The starting design is a 67-residue minibinder, with an N-terminal loop followed by three helices. It lays the loop and its first two helices against a largely helical surface of TadD, a TPR-repeat Flp pilus assembly protein from Gloeobacter kilaueensis. All structures here are computed, and the effects on binding are estimates that no experiment has tested.

Target sequence: MALGELAVLRQRQENFDAAGKHLTDALEYQQTILGPEHPSTLATLSNLITLQLEAGETSAAIQNFEAVLRAKERLLGPDHPDVALLVNNLGEAYLQQGELNTSENLLMRALDITVRQLGPEHPRVGIVLNNLAQIWQLKGNRGEALSLLERAVSILEYALGPEHPEVKRVLDNLAHIQQDVIQSKDTGADRARAPRPEANTPGSTDT

Starting binder: LDFYPGIGGSPEEQVRNQAEALLELIKALGPEKKDEAVEMFEDFAKYFDQEELIDEFKEELEEALSQ

The predicted pose of the binder on its target:
């Protein structure tokens, strides 16, 4: 590793530590002076959550996510588009922890609100669909995951343009699932190897 | 399009949202906390590689405190 690259990495860690400390200090003032549910207090708490996720502190981030979500639900109502955005982000955090059912429930809620409040072609719909597709792929529902990703790409490409980083990310996901579907049809393994959490638990089928 | 507000947004959006939060805080605390607010913002902006926003924040802070 070049000495210049090492120095950059050390400076970034120092900046991260300082930013986290100052966000925490700002929160203390904000909670005392403005109150725990003030929009500025919630914005600073949301930025702290971002740093916690980048540090791999996902469990602590989820706790703070849930606090922000509860406050935003009280202030804005449970069907507000900003609540849906938080619900999507919380669902994504649970997805990263492998909590697929919790994540799916949150993402379905986020999708419902976002479609009703912002319309079915809004770019946020595309983002939620991409997250749902990842869950369905992990559950072995590859055809449904493919359908969701095709929809997500259509929405995001139209709204953001083909060169936008989010569009490129979702296109990569789409290509990956397309290859997986083709390989599953060629091998026939999709049905025989569907993931089940409890292999010794009686299922509805023996095939 | 990144996630809004503040969670999952772009680095620039996150830094701008924090600037607005600190300006609101300083309006409530008063001008004696100005230097502390600048330090908080500088460290946050540096982490996100948004140092060009620091001078803009300082100007906005001076305007807010002069009213």
């Amino acid at each position: 590793m070049a000495l210049g690259e090492l120095a950059v990495l050390r400076q970034r860690q120092e900046n991260f530590d300082a930013a986290g400390k100052h966000l925490t200090d700002a929160l203390e003032y904000q909670q005392t002076i403005l109150g725990p549910e003030h929009p500025s207090t919630l914005a600073t708490l949301s930025n702290l959550i971002t740093l916690q996720l980048e540090a791999g502190e996902t469990s602590a981030a989820i706790q703070n996510f849930e606090a922000v979500l509860r406050a935003k639900e009280r202030l804005l109502g449970p069907d507000h588009p900003d609540v849906a955005l938080l619900v999507n982000n919380l669902g994504e955090a649970y997805l990263q922890q492998g909590e697929l059912n919790t994540s799916e429930n949150l993402l379905m809620r986020a999708l419902d609100i976002t479609v009703r409040q912002l319309g079915p072609e809004h770019p946020r719909v595309g983002i939620v669909l991409n997250n749902l597709a990842q869950i369905w792929q992990l559950k072995g529902n590859r055809g449904e995951a493919l359908s969701l990703l095709e929809r997500a790409v259509s929405i995001l490409e139209y709204a953001l343009g083909p060169e936008h980083p989010e569009v490129k990310r979702v296109l990569d996901n789409l290509a990956h699932i397309q290859q997986d579907v083709i390989q599953s049809k060629d091998t026939g393994a999709d049905r025989a190897r569907a993931p089940r959490p409890e292999a010794n638990t009686p299922g509805s089928t023996d095939t | 399009l990144d996630f809004y507000p503040g969670i999952g947004g772009s680095p620039e959006e996150q830094v701008r949202n924090q600037a607005e939060a600190l300006l609101e805080l300083i309006k409530a605390l008063g001008p004696e906390k100005k230097d502390e607010a600048v330090e908080m913002f500088e460290d946050f902006a540096k982490y996100f590689d948004q140092e060009e926003l620091i001078d803009e924040f300082k100007e906005e802070l001076e305007e807010a405190l002069s009213q």

On binder helix 1, Gln14 and Gln18 make hydrogen bonds in the patch formed by target Thr44, Asn47 and Thr50, while Ala21, Leu25 and Leu29 run from target Ser40 toward Tyr29. On helix 2, Met40, Asp43, Phe44, Tyr47 and Phe48 cover a neighboring strip that includes target Arg12, His22, Leu23 and Leu51. From the loop, binder Ile7 reaches target Ile49 and Phe65.

The first mutant, Gln14Val, is predicted to improve binding. Glutamine at this helix 1 position hydrogen-bonds to target Thr50, whereas valine packs against target Asn47 and forms a backbone hydrogen bond with it. The new packing may outweigh the loss of both the Thr50 bond and one between binder Tyr47 and target Glu54. This mutant becomes the working design.

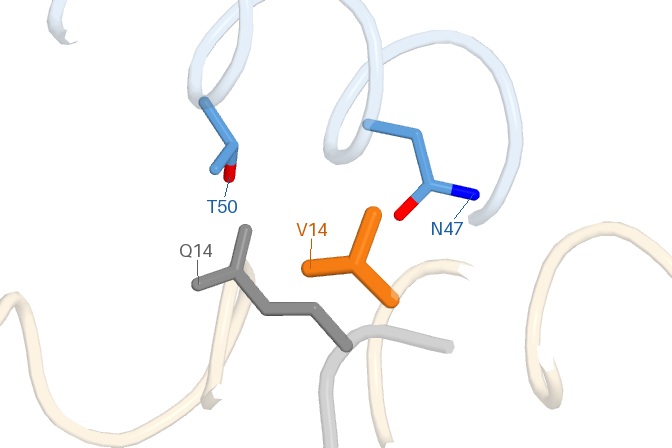
Gln14Val beside target Asn47 and Thr50, with the old side chain in gray, the new one in orange and target residues in blue. The close-ups each come from a single predicted structure, whose polar contacts are dashed; the text counts only contacts that most of the models share.

Combining Pro5Glu, Gly6Asp and Gln18Leu is predicted to impair binding severely. In the working design's loop, Pro5 packs against target Asn89 and shares a backbone hydrogen bond with it, and Gly6 grazes target Leu85. Binder Gln18 hydrogen-bonds to target Thr44 and Asn47, which a leucine side chain cannot do. The mutant has no reliable placement on the target, and the three effects cannot be separated, so all three substitutions are dropped.

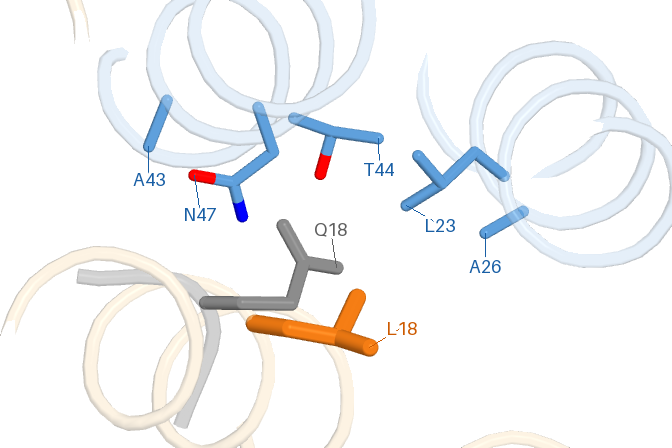
Gln18Leu among target Leu23, Thr44 and Asn47.

Asp43Ser, on helix 2, leaves predicted binding about the same. Aspartate touches and hydrogen-bonds to target His22, while the shorter serine rests against target Ala18. Binder Val14 also loses its contacts with target Asn47. A negative charge at position 43 appears unnecessary, but the working design stays as it is.

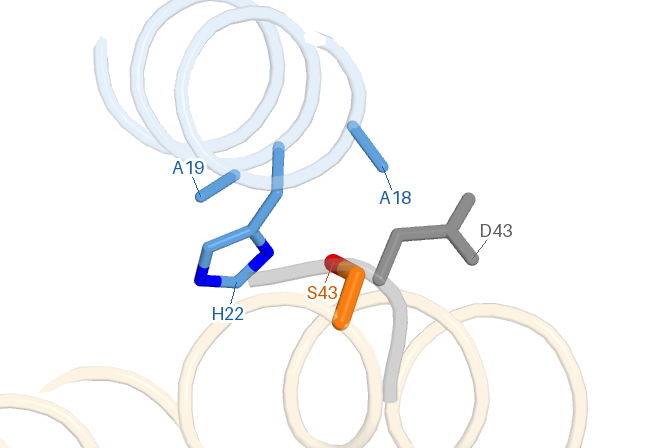
Asp43Ser next to target Ala18, Ala19 and His22.

The loop substitution Tyr4Gln also makes little predicted difference. Tyrosine lies against target Leu53 and hydrogen-bonds to Gln96; glutamine finds no lasting partner, and the binder shifts its position. The tyrosine's contacts may be worth little, or the shift may compensate for them. The substitution is not kept.

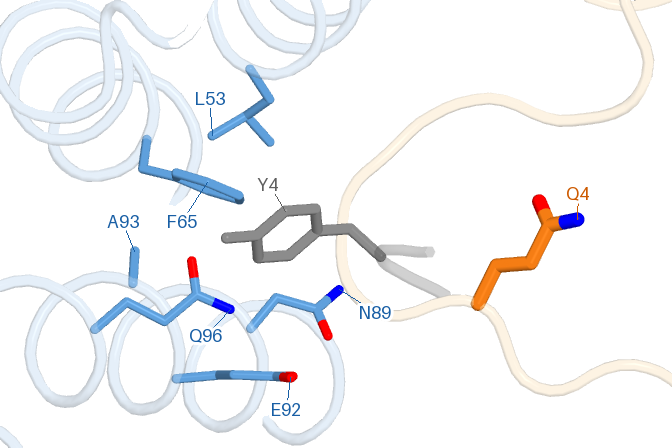
Tyr4Gln with target residues including Leu53, Asn89 and Gln96.

With Leu1Met, predicted binding is again essentially unchanged. Leucine touches target Gln96, and methionine makes no steady contact. Chain ends are often mobile, which could explain why the loss costs so little. The working design retains leucine.

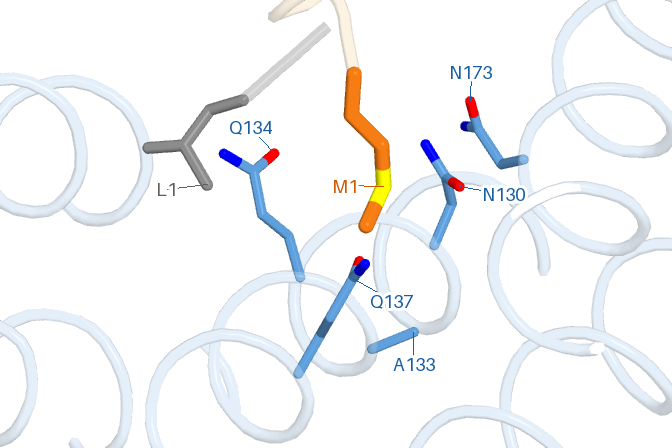
Leu1Met, with the old binder superimposed on the new pose, near target Asn130, Gln134 and Gln137.

Pro5Asn is predicted to impair binding. Asparagine keeps neither the packing nor the backbone hydrogen bond that proline has with target Asn89, and the backbone bond between binder Val14 and target Asn47 disappears too. Because its ring restricts the backbone, proline may hold the loop in a shape that suits the target. It stays in the working design.

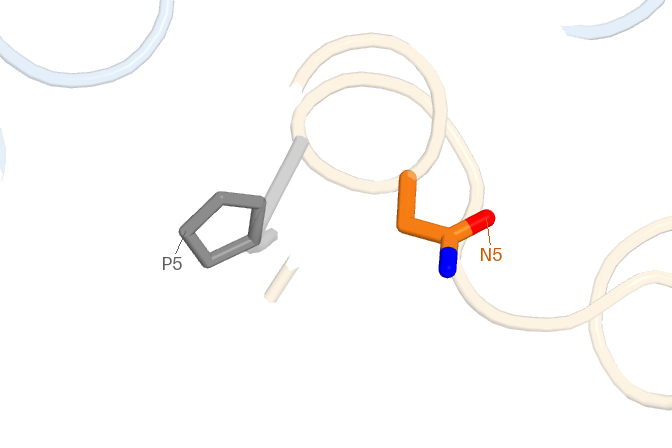
Pro5Asn, with the old binder superimposed on the new pose and no target residue near enough to draw.

For Ala21Tyr, the prediction is a large loss of binding. The methyl group of this helix 1 alanine sits against target Ser40, and with tyrosine no dependable complex emerges. There is probably too little room for an aromatic ring where the helices approach so closely. The mutant is discarded.

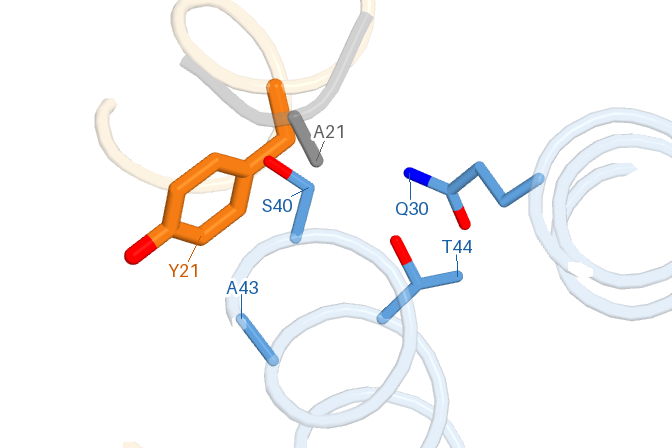
Ala21Tyr facing target Gln30, Ser40, Ala43 and Thr44.

Gln18Phe is predicted to impair binding sharply and is also set aside. Glutamine does two jobs here, packing against target Leu23 and Thr44 while hydrogen-bonding to Thr44 and Asn47. Phenylalanine is bulkier and lacks the amide, and either difference could explain why the mutant's position on the target becomes uncertain.

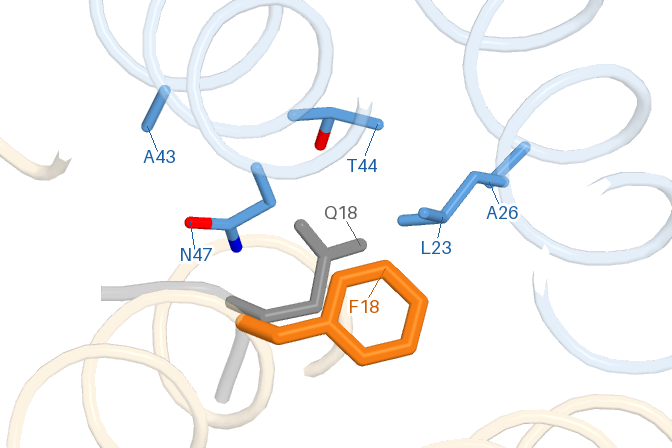
Gln18Phe among target Leu23, Ala43, Thr44 and Asn47.

Together, Val14Gln, Asp43Ser and Ala64Val are predicted to improve binding. The restored Gln14 regains its hydrogen bond to target Thr50 and keeps the backbone bond to Asn47. Binder Ser43 touches target Ala18 and this time also hydrogen-bonds to His22. Position 64, on helix 3, has no steady target contact with either side chain. Elsewhere, binder Tyr47 recovers its bond to target Glu54 but leaves Ala19, and binder Asp49 forms a salt bridge with target Arg12.

No single substitution can take the credit. Valine was earlier favored at position 14 and Asp43Ser alone was neutral, so their effects may depend on the surrounding sequence. All three substitutions enter the working design.

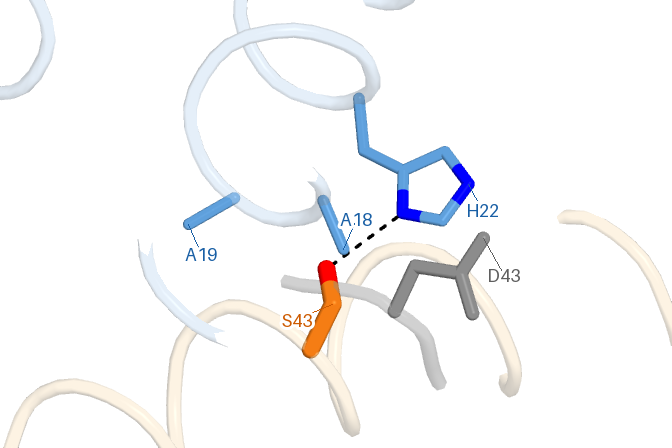
Asp43Ser in the triple mutant, beside target Ala18, Ala19 and His22.

Leu25Ile is predicted to impair binding greatly. Leucine on helix 1 fits against target Tyr29 and Gln30, whereas the isoleucine mutant cannot be placed with confidence. The two side chains are isomers, but isoleucine branches next to the backbone, so shape seems to matter here beyond hydrophobicity. Leucine is retained.

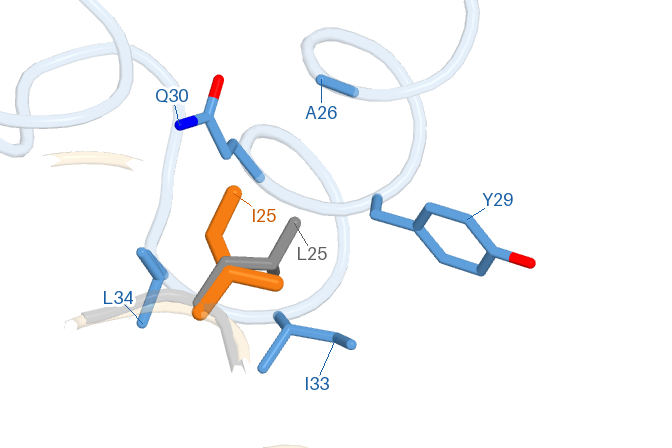
Leu25Ile, with the mutant superimposed on the earlier design's pose, near target Tyr29, Gln30 and Ile33.

A steep fall in predicted binding follows Gln18Phe, Leu29Phe and Glu63Asp, and none is kept. In the working design, Gln18 bonds to target Thr44 and Asn47, Leu29 on helix 1 lies against target Tyr29 and Ile33, and Glu63 on helix 3 has no steady target partner. The mutant lacks a convincing bound arrangement. Gln18Phe did as much alone, so little can be learned about the other two substitutions.

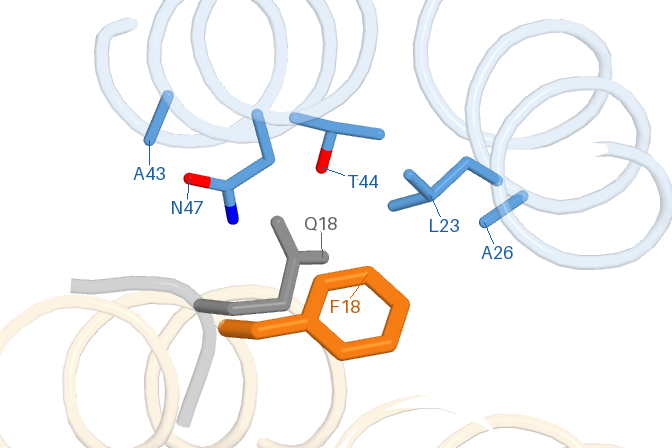
Gln18Phe in the triple mutant, with target Leu23, Thr44 and Asn47.

The mutant carrying Glu24Asn, Met40Leu and Phe44Gln is likewise predicted to impair binding severely. Binder Glu24, on helix 1, touches His38 in a target loop. On helix 2, Met40 stretches across target His22, Asp25, Ala26 and Tyr29, and Phe44 covers target Leu23 and Asn47. A branched side chain at 40 and a polar one at 44 could disrupt this packing, but the mutant yields no trustworthy complex and the cause remains unresolved. It is discarded.

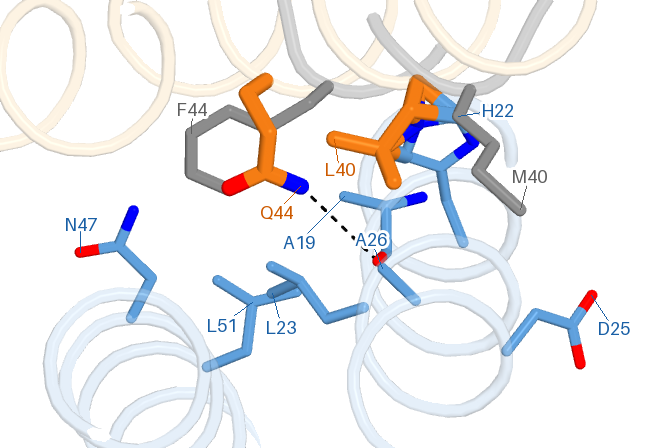
Met40Leu and Phe44Gln opposite target His22, Leu23, Ala26 and Asn47.

Ile7Gly has no appreciable effect on predicted binding. Isoleucine in the loop nestles against target Ser46, Phe65 and Leu86, while glycine only brushes Asn89. New contacts may offset the loss: binder Phe3 meets target Ile127, binder Tyr4 gains a backbone hydrogen bond with target Asn89, and binder Ser43 reaches target Ala19. The working design keeps isoleucine.

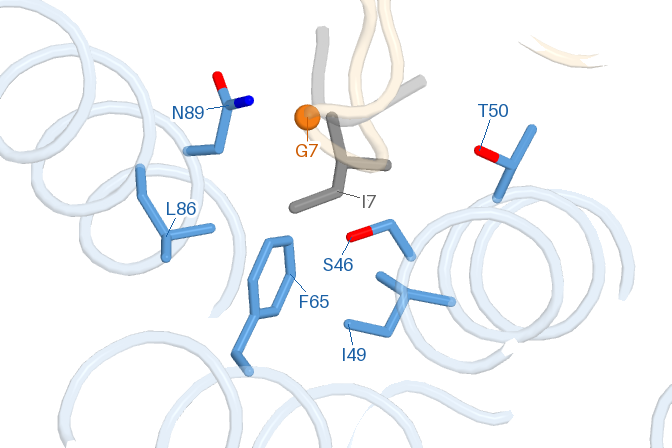
Ile7Gly near target Ser46, Phe65, Leu86 and Asn89.

Gln18Val is predicted to impair binding heavily and is rejected. Valine's short, nonpolar side chain cannot reproduce the hydrogen bonds to target Thr44 and Asn47, and the binder again has no well-defined placement. Since small and large hydrophobic replacements fare alike, loss of the amide is a likelier explanation than crowding alone.

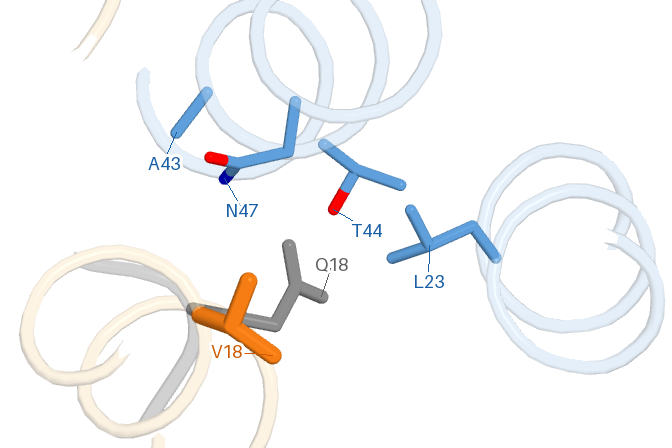
Gln18Val among target Leu23, Ala43, Thr44 and Asn47.

Phe48Gln, on helix 2, is predicted to improve binding. Phenylalanine leans on target Leu51, whereas glutamine makes no persistent contact, and the neighboring binder Tyr47 gains packing against target Ala19. Removing the ring may let Tyr47 settle more closely, although the contacts do not fully explain the gain. The substitution is carried forward.

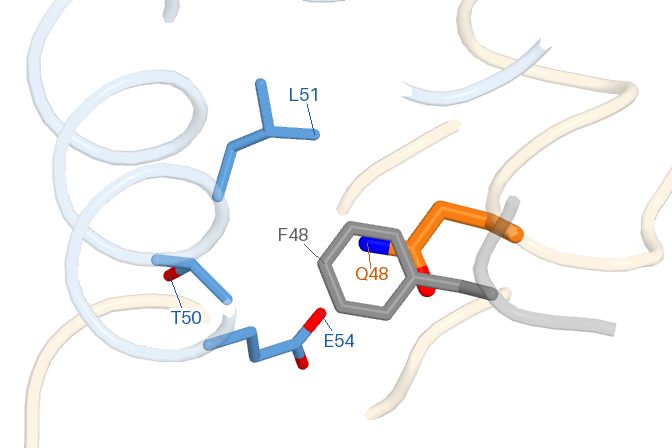
Phe48Gln beside target Thr50, Leu51 and Glu54.

This last mutant is the best design overall. It differs from the start by Asp43Ser, Phe48Gln and Ala64Val, has a confidently modeled interface, and is predicted to bind far better.

Final binder: LDFYPGIGGSPEEQVRNQAEALLELIKALGPEKKDEAVEMFESFAKYQDQEELIDEFKEELEEVLSQ

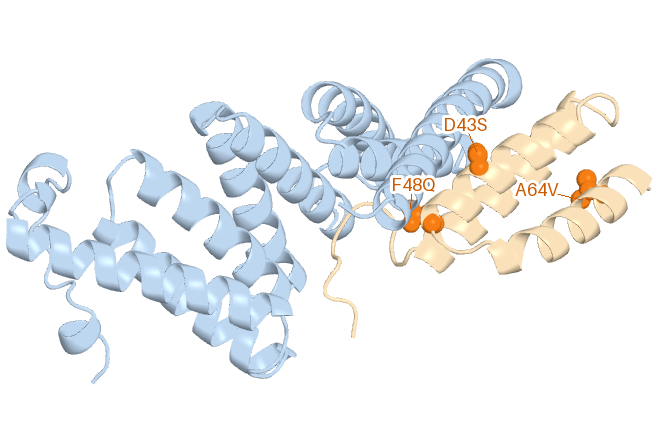
The final complex, with the target in pale blue, the binder in pale orange and the side chains that differ from the start as orange spheres.

Against this target, the predictions favor an interface carried by two closely fitted helices. On binder helix 1, they call for glutamine at 18 to hydrogen-bond with target Thr44 and Asn47, a small side chain at 21 against target Ser40, and leucine at 25 against target Tyr29 and Gln30, with Leu29 packing alongside. Position 14 accepts glutamine or valine, depending on context. On helix 2, the favored design keeps hydrophobic Met40 and Phe44 over the target surface around His22 and Leu23, though neither was varied alone. Binder Tyr47, never substituted, packs broadly and bonds to target Glu54. Serine suffices at 43, and glutamine is preferred to phenylalanine at 48.

The binder's loop tolerates the substitutions tried at positions 1, 4 and 7, but proline is favored at 5. The changes the predictions most strongly disfavor lie on helix 1: a hydrophobic residue at 18, a bulky ring at 21 and β-branched isoleucine at 25.